Biochemist: The target is caffeoyl-CoA O-methyltransferase: MGVPVDEGQFLSIFLKVMNAKKTIEVGVFTGYSLLTTALALPHDAKITAIDPDREAYEVGLPFIQKAGVDQKINFIESAASSVLDNLINDKEVESYDFAFVDANKDGYIKYHEQLVKLIKIGGVIAYDNTLWFGCVALSDEEEIIMKDDFLKANRKIIREVNTFLAKDNRFEISLVSIGDGLTICRRLY

The starting minibinder is: SKKAELLRLLAELAASLGILVRRMSRSPSADPDDLRKYKDAYGMALFAYEFVQRFDTTSAELDRMIAAVRKYANSPKYQRLLKQFENVN

Structural biologist: All structures and binding effects here are computational predictions, with no experimental measurements behind them.

Biochemist: With the starting design as the reference, what do the binder changes K37→I and M44→A do?

Structural biologist: Predicted binding is greatly reduced. Both positions are in helix 2, where K37 rests against target F29 and M44 sits among target G31, Y32, L35, G60 and F63. Alanine would probably leave that largely hydrophobic pocket underfilled, but the design cannot be placed reliably on the target, and either change could be responsible.

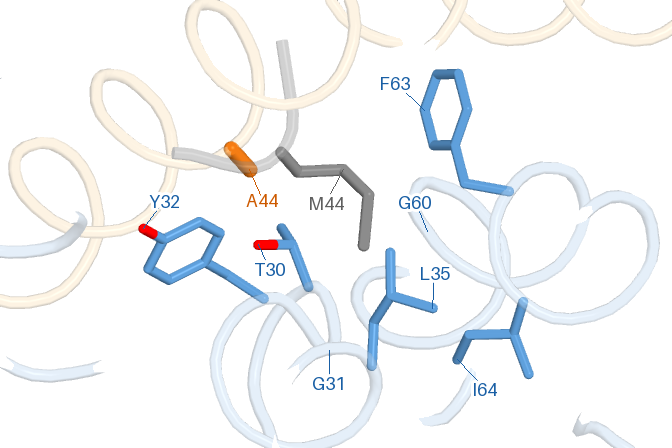
M44→A with target Y32, L35 and F63, showing the old side chain in gray, the new one in orange and target residues in blue. Throughout, dashed lines are the polar contacts of just the one model drawn; only those that persist from model to model count as bonds in the text.

Biochemist: What about S25→L with M44→H?

Structural biologist: Again, predicted binding is sharply reduced. S25, in helix 1, only grazes target F133 in the reference, and this design has no dependable binding geometry. Histidine is more polar and rigid than methionine and may suit the pocket poorly, though its effect is not isolated.

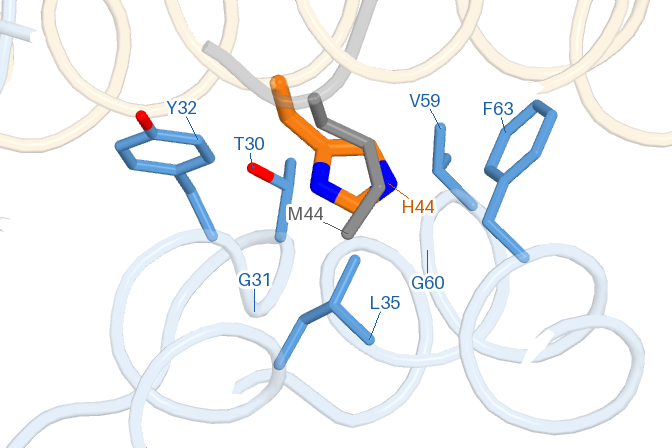
M44→H with target Y32, L35, G60 and F63.

Biochemist: And M24→W with M65→I?

Structural biologist: Predicted binding is reduced. In helix 1, M24 brushes target F133, whereas W24 has no lasting partner. In helix 3, M65 spans target P62, F63 and K66, while the shorter, branched isoleucine reaches only F63. Elsewhere, binder R36 loses its salt bridge to target D102, so the cost may be spread out.

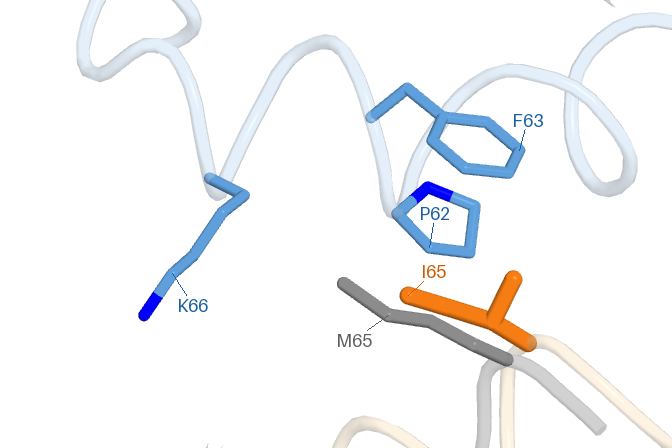
M65→I with target P62, F63 and K66.

Biochemist: How do R36→M and E61→D fare?

Structural biologist: They leave predicted binding reduced. R36, in helix 2, forms a salt bridge with target D102 and hydrogen bonds to that residue's backbone and to target N104. Methionine lies against target F29, D102, A103 and N129 without those polar links, which may explain the loss. In helix 3, D61 keeps the salt bridge E61 makes to target K66, but not the packing.

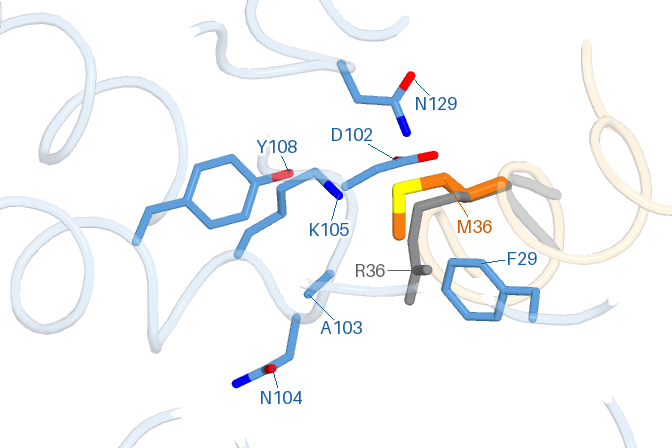
R36→M with target F29, D102, A103 and N104.

Biochemist: What happens with F47→W and R64→E?

Structural biologist: Predicted binding is greatly improved, and this design becomes the reference. F47, in helix 2, touches only target L35, while the larger tryptophan also reaches target Y32, L39 and A67. In helix 3, E64 settles against target P62, where R64 has no stable contact. Fuller coverage of a hydrophobic patch plausibly helps, but the credit belongs to the pair.

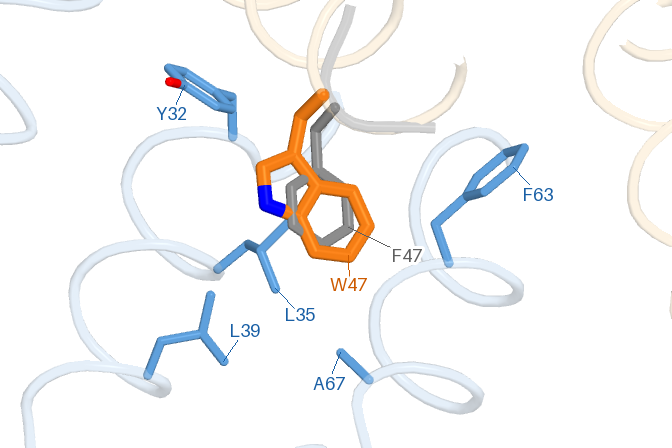
F47→W with target Y32, L35, L39 and A67.

Biochemist: What does E64→K do alone?

Structural biologist: It reduces predicted binding. Lysine trades the packing against target P62 for a hydrogen bond to target Q65. The lost packing may matter, as may placing a positive charge in the region of target K66. E64 stays.

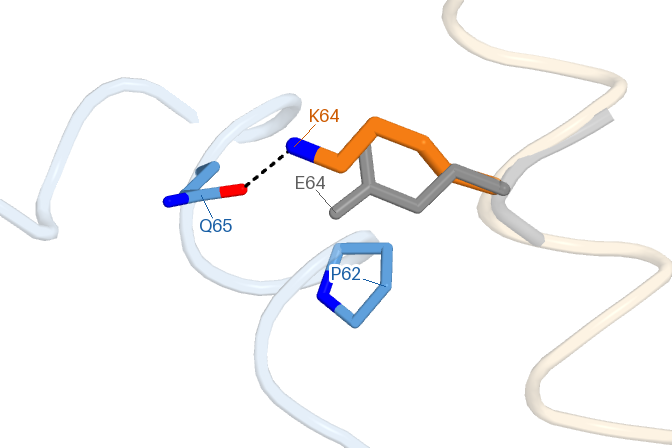
E64→K with target P62 and Q65.

Biochemist: How about G43→I and D56→Q?

Structural biologist: Predicted binding is strongly reduced. G43, in helix 2, just skims target Y32, while isoleucine presses against target P4 and Y32. Loop position 56 keeps its backbone hydrogen bond to target K66. Binder D31, P32 and D40 lose packing while other contacts appear, so the added bulk may shift helix 2, although Q56 could also contribute.

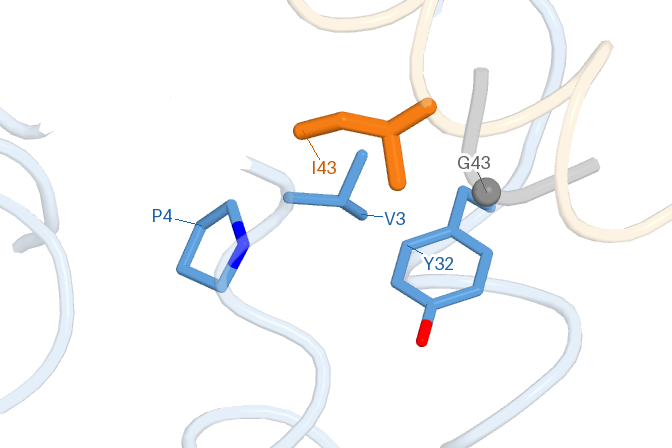
G43→I with target V3, P4 and Y32.

Biochemist: And K37→W?

Structural biologist: That gives a large reduction in predicted binding. Tryptophan keeps lysine's contact with target F29 and adds target A56, but binder A68 comes away from target V59. The bulky ring may prop neighboring surfaces apart.

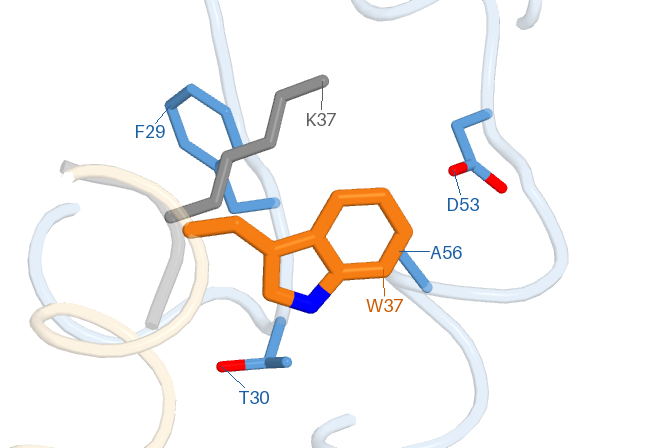
K37→W with target F29, T30, D53 and A56.

Biochemist: What about K37→Y?

Structural biologist: Predicted binding is reduced, though less severely. Tyrosine touches target T30 and A56 as well as F29, yet binder A68 again loses target V59. Both aromatics add local contacts without benefit, suggesting that a slender, flexible side chain fits better. K37 is kept.

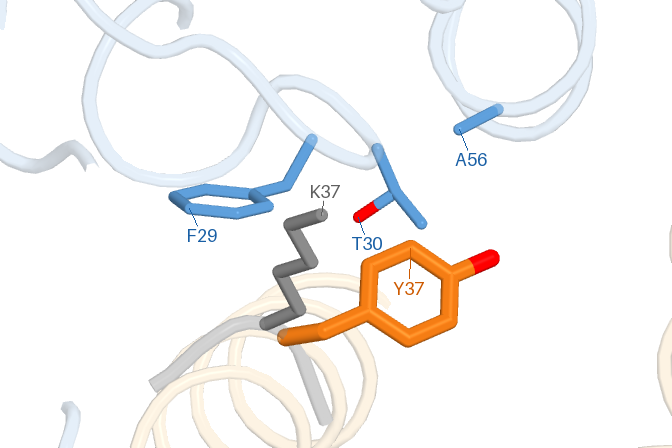
K37→Y with target F29, T30 and A56.

Biochemist: What follows from K39→N?

Structural biologist: This change reduces predicted binding. K39, in helix 2, forms a salt bridge with target D180. The shorter, neutral asparagine touches target M1 instead, apparently a poor exchange for the charge pair.

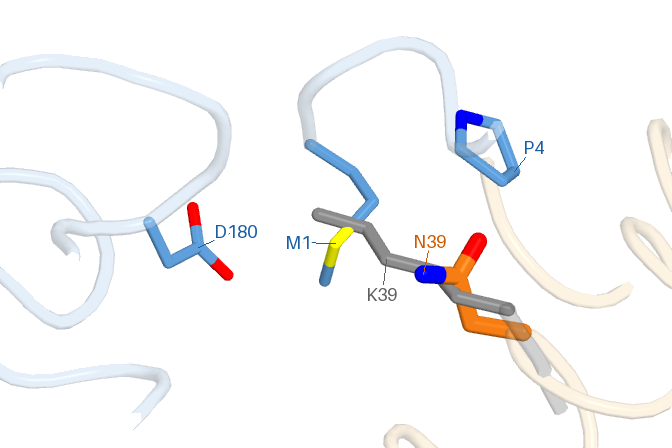
K39→N with target M1, P4 and D180.

Biochemist: How does L46→Q with F55→A compare?

Structural biologist: Predicted binding is improved, and both changes enter the reference. Neither position 46, in helix 2, nor 55, in a loop, holds a target contact before or after. Elsewhere, binder L10 and V52 now meet target F63. The binder may settle differently around that ring, but the contacts do not show which change is responsible.

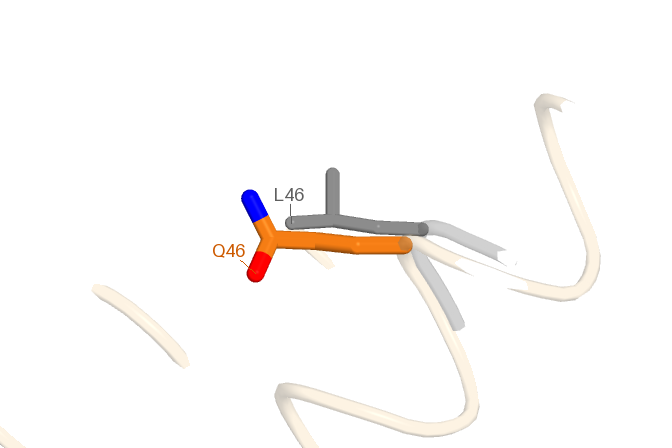
L46→Q, with no target residue near enough to draw.

Biochemist: And Y72→L?

Structural biologist: It improves predicted binding and is carried forward. In the reference, Y72 in helix 3 touches target F29 and V59. Leucine keeps only V59, while binder Y38 gains contact with target F29. The smaller side chain may give its neighbors room to fit.

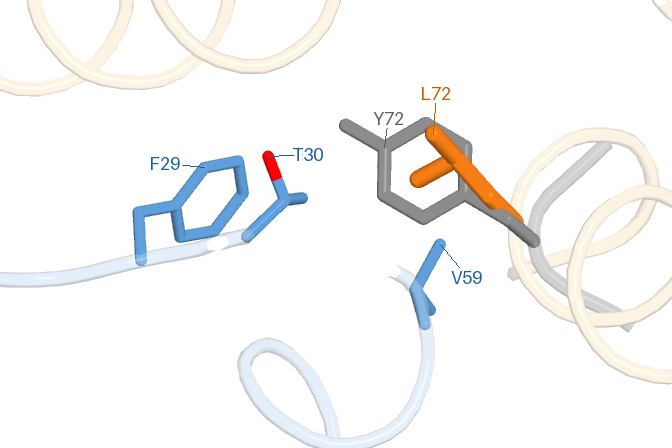
Y72→L with target F29, T30 and V59.

Biochemist: What do A48→W and V69→L do?

Structural biologist: Together they greatly reduce predicted binding. A48 in helix 2 and V69 in helix 3 both touch target F63, as do their replacements. Tryptophan also reaches target L35 and I64, but binder M44 loses target G31 and Y32, and binder L10 loses target F63. Overcrowding by one or both larger residues seems likely.

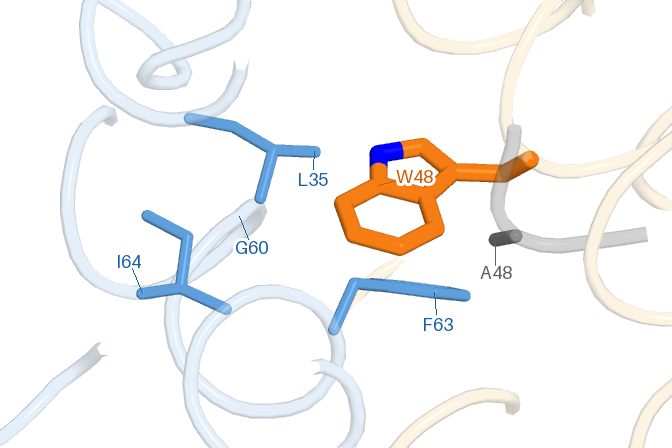
A48→W with target L35, G60, F63 and I64.

Biochemist: What about D40→N with Q84→R?

Structural biologist: Predicted binding is essentially unchanged, so the reference stands. D40, in helix 2, hydrogen bonds to the backbone of target T30, G31 and Y32. Asparagine bonds to the backbone of target V28 and T30 instead, and both engage the T30 side chain, so a neutral polar group may suffice. Position 84, in helix 4, makes no persistent contact either way.

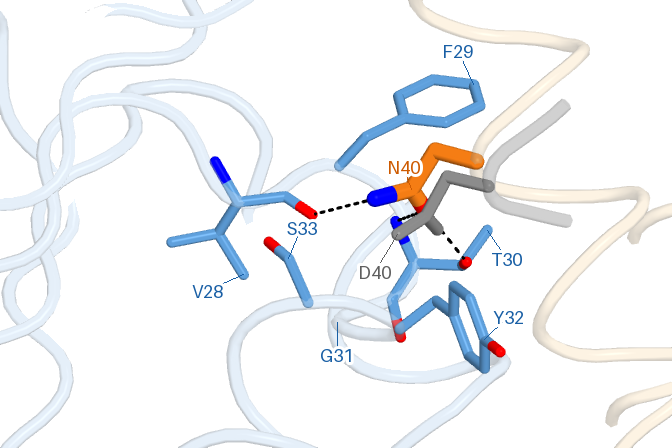
D40→N with target V28, T30, G31 and Y32.

Biochemist: And A4→E?

Structural biologist: It leaves predicted binding about the same and is not kept. Neither residue at this helix 1 position engages the target, which fits the outcome.

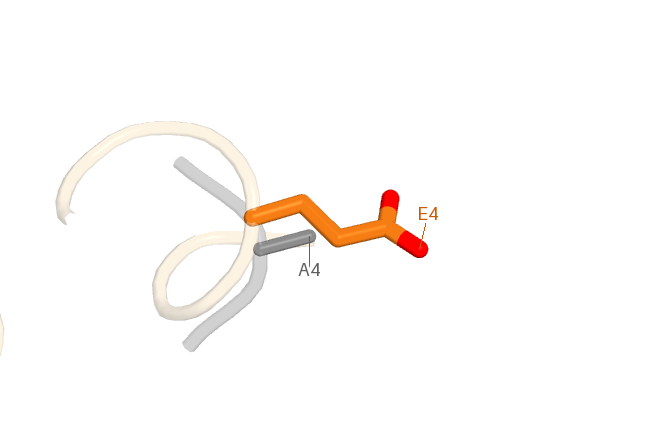
A4→E, with no target residue close enough to show.

Biochemist: How do I19→E and T57→L fare?

Structural biologist: Predicted binding is effectively unchanged, and neither is adopted. Position 19, in helix 1, has no regular target partner in either form. In the loop, leucine leans on target K66 as threonine does.

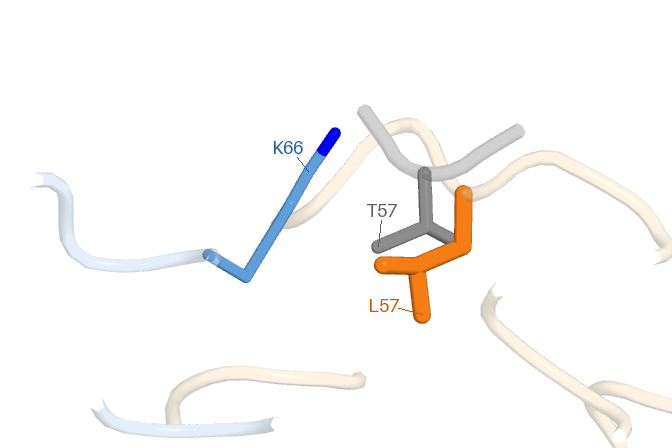
T57→L with target K66.

Biochemist: What does E61→D do by itself?

Structural biologist: Predicted binding is roughly unchanged, and E61 stays. Here aspartate preserves both the packing and the salt bridge with target K66. That points to R36→M as the likelier cause of the earlier paired loss, although the reference differs.

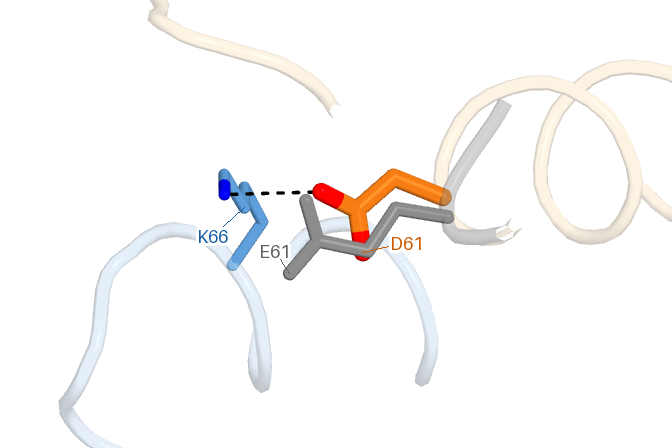
E61→D with target K66.

Biochemist: Which design is best overall?

Structural biologist: The one carrying L46→Q, F47→W, F55→A, R64→E and Y72→L, with a confidently modelled interface and greatly improved predicted binding over the start: SKKAELLRLLAELAASLGILVRRMSRSPSADPDDLRKYKDAYGMAQWAYEFVQRADTTSAELDEMIAAVRKLANSPKYQRLLKQFENVN

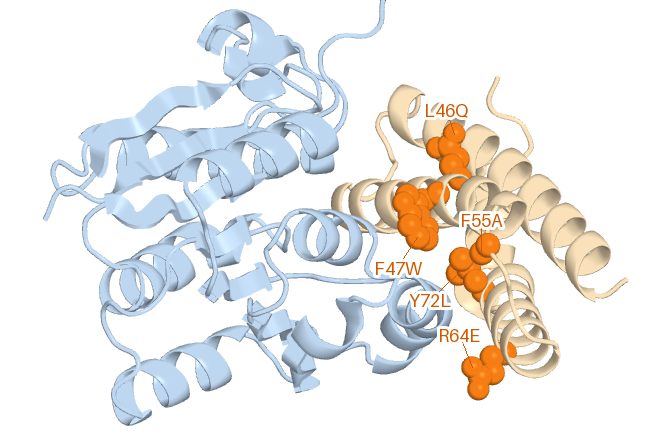
The whole complex, with the target in pale blue, the binder in pale orange and side chains that differ from the start as orange spheres.

Biochemist: What does this target want from a binder?

Structural biologist: The predictions favor hydrophobic packing by helices 2 and 3 across target Y32, L35, L39, V59 and F63. That means leucine at binder position 72 and, judging from paired changes, flexible methionines at 44 and 65 and tryptophan at 47. Around these, they favor binder R36 near target D102, binder K39 paired with target D180, and glutamate over lysine at binder position 64. Aspartate or asparagine at 40 can hydrogen bond to the target backbone, and either acid at 61 pairs with target K66. Outside the contact surface, they favor binder Q46 and A55 together.

They disfavor aromatics at binder position 37 and, less certainly, added bulk at 43, 48 or 69. Extra contacts from a larger side chain seem to help only when the surrounding interface has room for it.